The target is an N-acetyltransferase domain-containing protein from Emiliania huxleyi.

Target sequence: MSPLGTALVLLHWPLAAAALWDLRALAVRPAAPSEAPVLLSRLVRERMNPLSVDPERFLVAWDEPNGIAAFGQIRPLGSDASELASLVVEPRYRGLGVGTMLAAKLLARHRSGADSSKPLYLVTLQRTQPFYERLGFAPVSSPPTEMRLEVAAGSVVARLAAGQNLVCMSSCQHDRKSDT

Starting minibinder: SSEEFNELKFAALIPYYDEALEAIKKAKEENDDDDDEDEEYDELYEQIKQRMNSKVEEMKRAAS

Co-folded model of the target and the binder:
Amino acid sequence: MSPLGTALVLLHWPLAAAALWDLRALAVRPAAPSEAPVLLSRLVRERMNPLSVDPERFLVAWDEPNGIAAFGQIRPLGSDASELASLVVEPRYRGLGVGTMLAAKLLARHRSGADSSKPLYLVTLQRTQPFYERLGFAPVSSPPTEMRLEVAAGSVVARLAAGQNLVCMSSCQHDRKSDT
Amino acid sequence: SSEEFNELKFAALIPYYDEALEAIKKAKEENDDDDDEDEEYDELYEQIKQRMNSKVEEMKRAAS
């Protein structure tokens, strides 16, 4: 339950010039159990929810020479929904498309997993909304009950820190009928 | 160890919620002249405080 943490990591997605860098060089995998403490440490650094660190729920983008490049999770949201959360791109990898790639992998994991029929939500800064729209998310006017307090409080924090509000978004789960 | 990891999560929990509580308090101070907004901030503050206390109690039960 963390309206504060999920939104702030996306402030660091400026397009960086210059480096020709092959995203396919990153190995994307579930987090190892031994990585739970470092994930917690990095979530704390990013002021994100520290209570929801279960390595099985995380994907890690691993750069063999340098280690963890990015991570994020799909976690339960009540009994009937899921949340894309805790998306962090390490500073040296920002602006290189790593966040986009990892978010897409997390979305694909959700759509291919046991919870694929559950709606998928996220909370982000209003400034970051277009990024998630390109991944098939749309804003919702009424956040799920489980998120309403976090969105309200996190919007106050975001407004003071960055002049932004939080927005809750949901995956537009397209039935094949709506995808012609 | 799992006990050490749980202690790290507990130590992180309070500052996490305190940041939200401080932000709400600051936002209320910046809008002192708007009584309707003051009431909304007071309600939000109490709800966040109650959520934090509930999570603290939950973690104390899990640790014992």

All structures and binding effects here are computed rather than measured, so they may be mistaken.

## Variant 1: E30N

Problem: Is predicted binding impaired by E30N in the binder?

Solution: No, it's preserved. E30, in the binder's first helix, only grazes the target's L160, and the shorter, neutral asparagine does the same. So marginal a contact seems to depend little on charge. The starting design remains the incumbent, the best design so far.

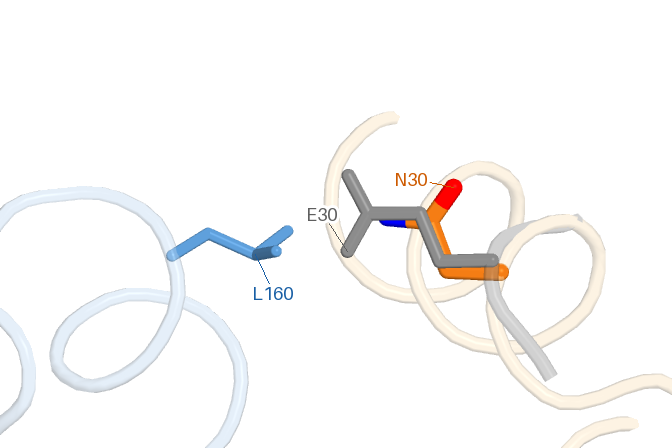
E30N beside the target's L160, with the old side chain in gray, the new one in orange and target residues in blue. Here and below, any dashes link polar atoms that lie close in one sampled model; the discussion ignores those that don't recur across predictions.

## Variant 2: L8M

Problem: Does the L8M variant lose or gain predicted affinity relative to the incumbent?

Solution: It gains affinity. In the first helix, L8 just brushes the target's L40, whereas methionine rests against both L40 and P37. Its longer, flexible side chain probably reaches this nonpolar patch more easily than branched leucine does. Elsewhere, the binder's E19 picks up the target's V157, while its I24 lets go of V156. L8M is carried forward.

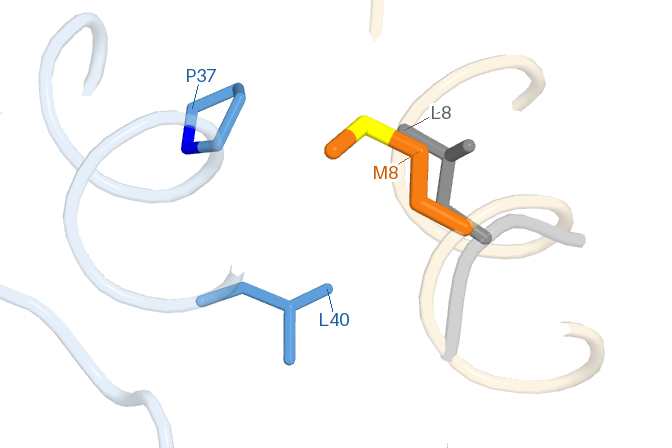
L8M with the target's P37 and L40.

## Variant 3: K26I

Problem: What does K26I do to the modelled strength of the complex?

Solution: Nothing notable. Lysine and isoleucine both lie against the target's L160 from the first helix, and the binder's I24 regains the target's V156. Lysine's hydrocarbon stem may already supply what this leucine needs, leaving little to gain from a fully nonpolar residue. The incumbent stays.

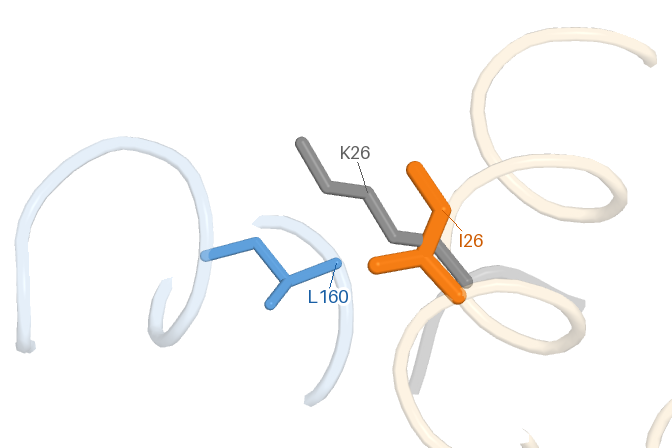
K26I next to the target's L160.

## Variant 4: F10L and I48M

Problem: In terms of predicted binding, is the variant with F10L and I48M an improvement or a regression?

Solution: An improvement. Binder position 10, in the first helix, has no stable contact with the target as either residue. Position 48, in the second helix, meets the target's L149 and A153 both before and after, and the binder's K9 now touches the target's L40.

Methionine may fit that nonpolar helical surface better than the stiffer isoleucine, but neither replacement is tested alone, so the credit is unassigned. Both join the incumbent.

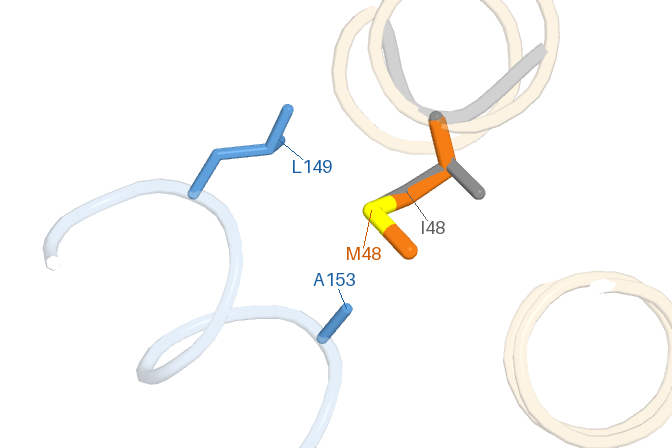
I48M with the target's L149 and A153.

## Variant 5: A20F and K28H

Problem: Is binding expected to suffer from A20F together with K28H?

Solution: No, it holds steady. Both sit in the binder's first helix. A20 scarcely reaches the target's A153 and V157, while phenylalanine covers both and G154 as well. Position 28 makes no lasting target contact either way.

Alanine and glycine leave room for a ring on the target's helix, yet the added contact brings no net gain, and the contacts don't say why. Neither replacement is kept.

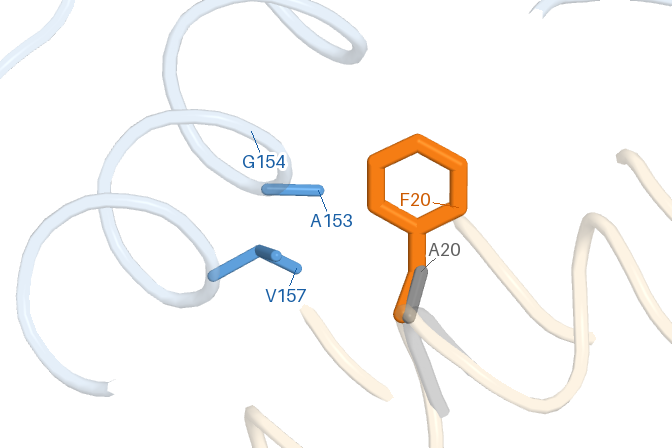
A20F with the target's A153, G154 and V157.

## Variant 6: E46S and K55Y

Problem: Could you tell me whether the variant with E46S and K55Y loses or gains predicted affinity?

Solution: Neither gain nor loss. In the binder's second helix, position 46 stays clear of the target, and tyrosine at 55 leans on the target's L51 as lysine does. The binder's K9 loses its contact with the target's L40. A ring and a lysine stem seem able to cover L51 about equally well. The incumbent is unchanged.

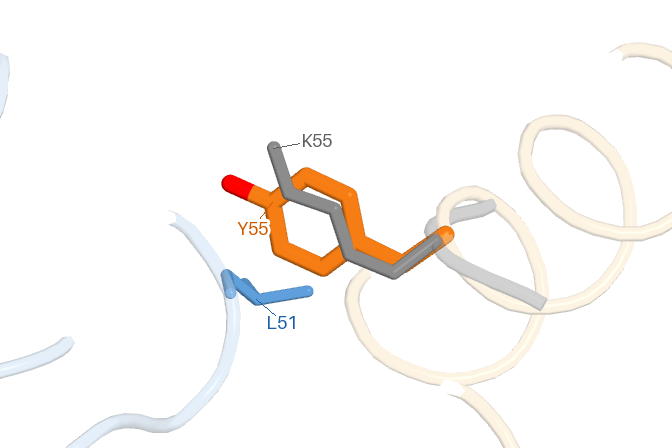
K55Y beside the target's L51.

## Variant 7: L44V

Problem: What does L44V do to the computed strength of the complex?

Solution: It weakens it greatly. From the second helix, valine still touches the target's A152 and A153, as leucine does, though the binder's K26 loses the target's L160.

Those contacts alone don't explain so large a drop. Leucine's extra reach may be needed to fill the space over two small alanines, and valine, branched close to the backbone, is also less suited to a helix. L44 stays.

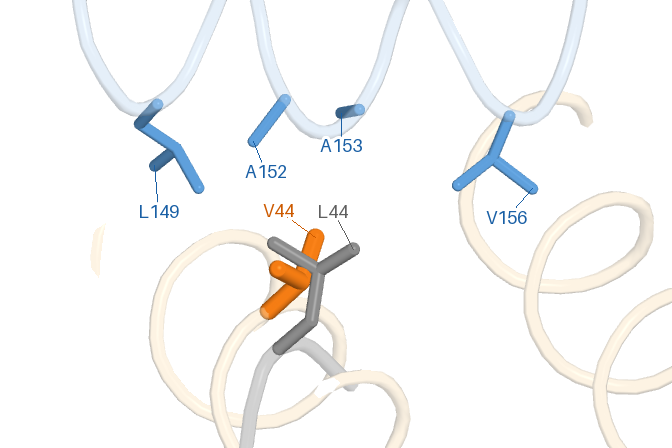
L44V among the target's L149, A152, A153 and V156.

## Variant 8: L13F and Y16Q

Problem: Is the variant with L13F and Y16Q predicted to be an improvement or a regression in binding?

Solution: A regression. These first-helix positions face a target loop, where the binder's Y16 lies along R47, M48, N49 and P50. Glutamine keeps P50 and forms a hydrogen bond to the backbone of M48, but gives up the rest. Phenylalanine at 13 adds the target's P50 to leucine's contact with L51. The binder's K9 also gains the target's L51, while its M8 loses P37.

One hydrogen bond may be poor compensation for a broad aromatic surface, although L13F could share the blame. Both are dropped.

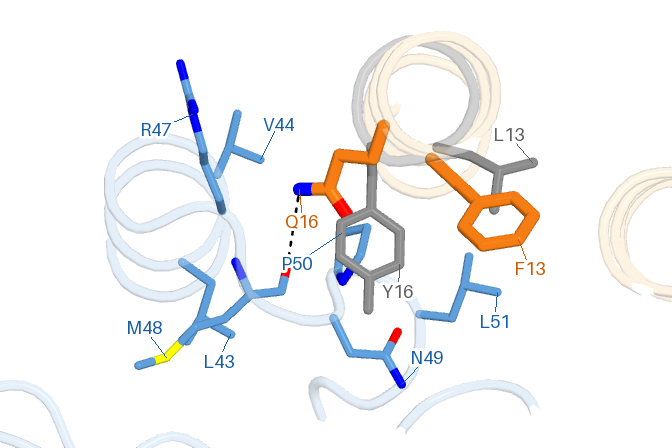
Y16Q and L13F along the target's R47, M48, N49, P50 and L51.

## Variant 9: E30N and L44Y

Problem: Is modelled binding impaired by combining E30N with L44Y?

Solution: Yes, severely. In the incumbent, E30 skims the target's L160 and L44 sits against its A152 and A153. The variant cannot be placed reliably on the target, so its contacts are unknown.

E30N alone makes little difference in the starting design, which points to L44Y. With valine also faring badly, the site seems to need leucine's size and shape, and tyrosine may be too bulky. The incumbent stands.

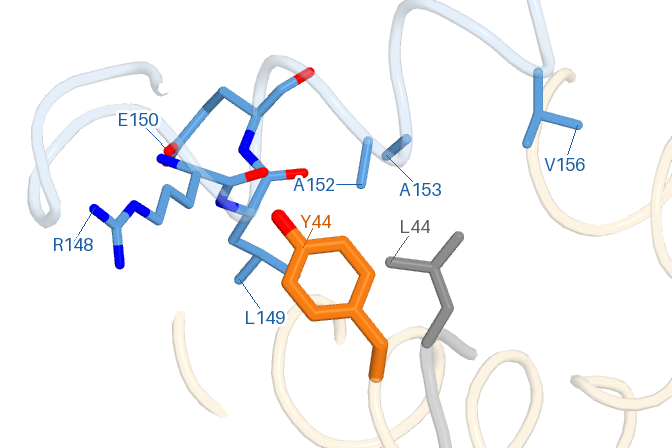
L44Y, with the variant laid onto the earlier design's pose, near the target's L149, A152, A153 and V156.

## Variant 10: F5M, A12P and E19Y

Problem: Does the variant carrying F5M, A12P and E19Y lose or gain expected affinity?

Solution: It loses a great deal, and no dependable binding arrangement emerges. All three positions are in the first helix. In the incumbent, F5 spans the target's A36, P37, L40 and V53, A12 meets its P50, and E19 forms a salt bridge with its R47 while touching V157.

Methionine lacks the ring's broad face, proline tends to break a helix, and tyrosine removes the charge. Any of these could be responsible, and none is kept.

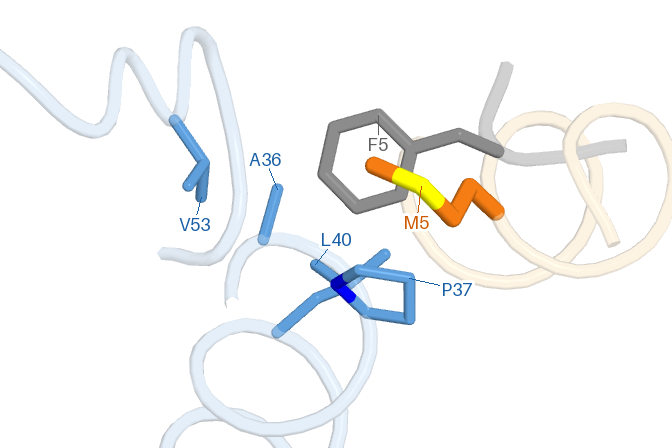
F5M with the target's A36, P37, L40 and V53.

## Variant 11: Y16Q, A20D and R51L

Problem: What do Y16Q, A20D and R51L do to the predicted strength of the complex?

Solution: They weaken it sharply, leaving the binder's placement uncertain. The variant removes the Y16 ring from the target's R47–P50 loop and introduces a charge where A20 lightly meets the target's nonpolar A153 and V157. It also replaces R51, in the second helix, which touches the target's L149 and forms a salt bridge with E150.

Burying an aspartate without a partner is usually costly, but the three effects can't be separated. The incumbent stays.

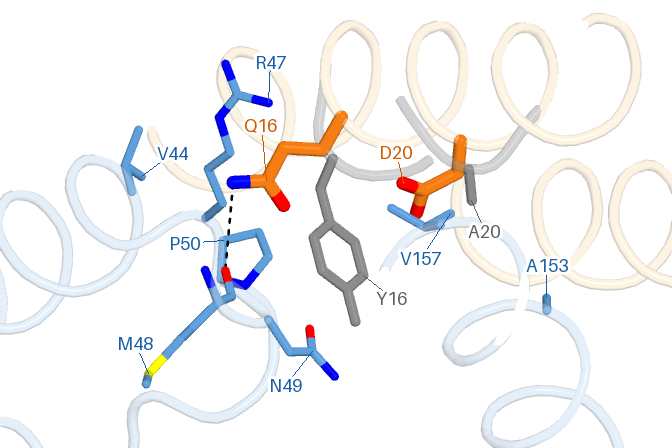
Y16Q and A20D with the target's R47–P50 loop, A153 and V157.

## Variant 12: K9M and R51N

Problem: In terms of computed binding, is the variant with K9M and R51N an improvement or a regression?

Solution: Neither; it performs on par. Methionine at binder position 9, in the first helix, keeps lysine's contact with the target's L40. Asparagine at 51 still reaches the target's L149 but loses the salt bridge to E150. That bridge therefore looks dispensable, unless K9M is offsetting its loss. Neither replacement is adopted.

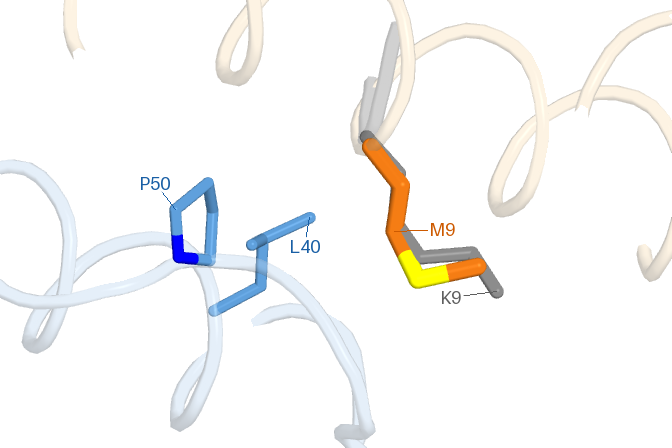
K9M near the target's L40 and P50.

## Variant 13: N6R, K9Q and A20F

Problem: Is predicted binding impaired by N6R, K9Q and A20F together?

Solution: Not at all; it's enhanced. Along the first helix, position 6 forms no persistent target contact before or after. Glutamine at 9 retains the target's L40 and adds a hydrogen bond to the backbone of P50. F20 again covers the target's A153, G154 and V157, which alanine hardly reaches, and the binder's L13 gains the target's P50.

Glutamine's amide suits an exposed backbone carbonyl and may help secure the loop. Still, no replacement is isolated, and A20F with K28H brings no gain, so the credit belongs to the set. All three are carried forward.

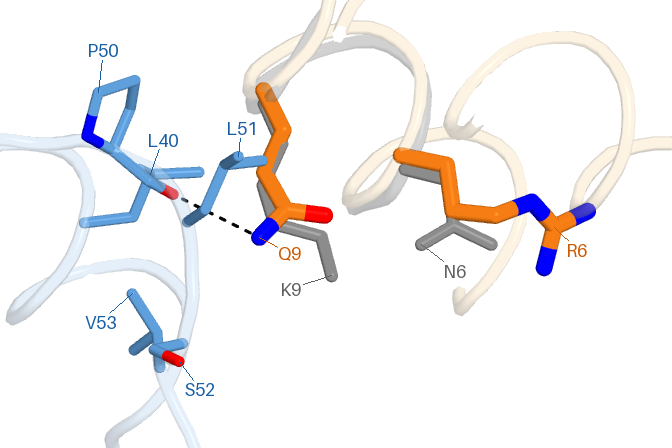
K9Q and N6R near the target's L40, P50, L51, S52 and V53.

## Variant 14: L13A and Y16R

Problem: Relative to the new incumbent, does the variant with L13A and Y16R lose or gain modelled affinity?

Solution: It loses affinity. Alanine at 13 keeps the target's L51 but not P50. Arginine at 16 touches the target's R47 and hydrogen-bonds to its backbone, but abandons M48, N49 and P50. The binder's Y17 gains the target's L51, while its I24 loses V156.

As with glutamine, a backbone hydrogen bond seems not to make up for tyrosine's coverage, though position 13 changes in both comparisons. L13 and Y16 remain.

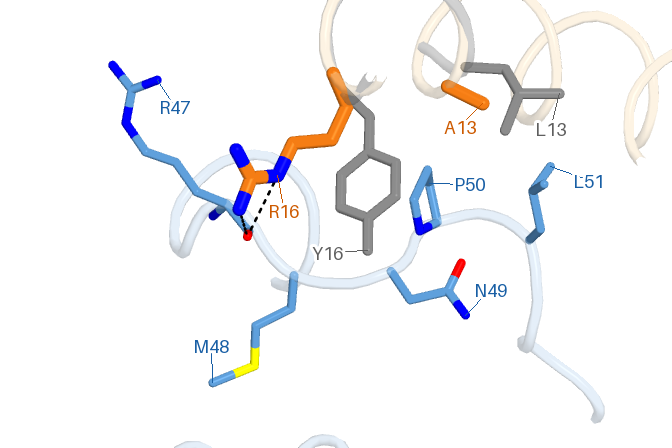
Y16R and L13A along the target's R47, M48, N49, P50 and L51.

## Variant 15: K26E

Problem: What does K26E do to the expected strength of the complex?

Solution: Nothing to speak of. Glutamate maintains the contact with the target's L160, although the binder's I24 slips off the target's V156. With lysine, isoleucine and glutamate all performing alike, a few carbons against L160 appear sufficient, whatever the charge. The incumbent keeps K26.

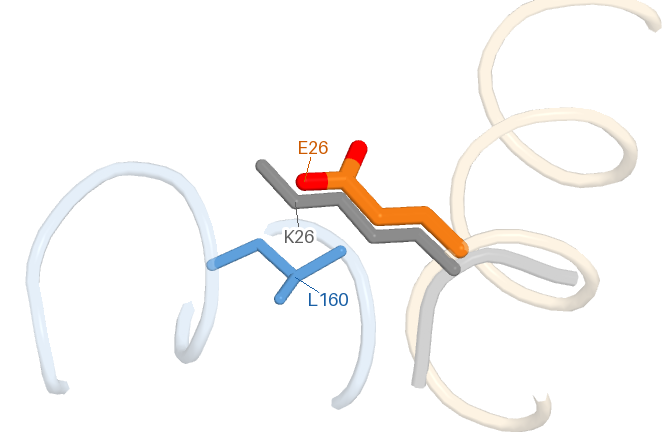
K26E next to the target's L160.

## Variant 16: A12S, I24E and Y41F

Problem: For predicted binding, is the variant with A12S, I24E and Y41F an improvement or a regression?

Solution: A large regression, with no trustworthy placement on the target. In the incumbent, A12 meets the target's P50, I24 meets its V156, and Y41, in the second helix, only grazes its V156 and R159.

Serine and glutamate bring polarity to two nonpolar contacts, while phenylalanine removes a hydroxyl. The charge at 24 is a plausible cause, but it isn't tested alone. None is kept.

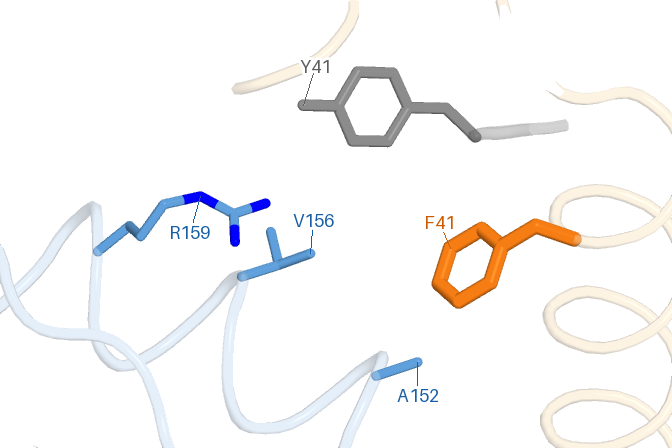
Y41F, with the variant laid onto the earlier design's pose, near the target's A152, V156 and R159.

## What the predictions favor

The best design overall is variant 13, which carries N6R, L8M, K9Q, F10L, A20F and I48M. It is predicted to bind far better than the starting design, with a confidently modelled interface.

Final minibinder: SSEEFREMQLAALIPYYDEFLEAIKKAKEENDDDDDEDEEYDELYEQMKQRMNSKVEEMKRAAS

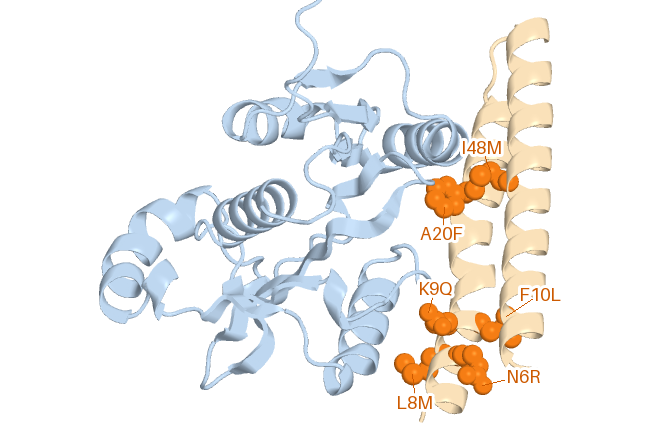
The whole final complex, with the target in pale blue, the binder in pale orange and side chains that differ from the start as orange spheres.

The predictions favor mostly nonpolar coverage of three target regions. Around the target's A36, P37 and L40, the binder offers an aromatic F5 and a flexible M8, the only replacement that improves predicted binding when tried alone. Along the target's R47–L51 loop, it uses a small A12, a nonpolar L13 and a broad Y16 ring, with Q9 hydrogen-bonding to the backbone.

Against the target's helix from L149 to V157, the clearest preference is for leucine at binder position 44, supported by the nonpolar F20, I24 and M48. Binder positions 26, 30 and 55 look tolerant, and the salt bridge from the binder's R51 may be optional.

The predictions argue against shrinking L44, and probably against enlarging it. On evidence from combined replacements only, they also discourage trading Y16 for glutamine or arginine, putting proline in the first helix, and placing acidic side chains at binder positions 20 and 24.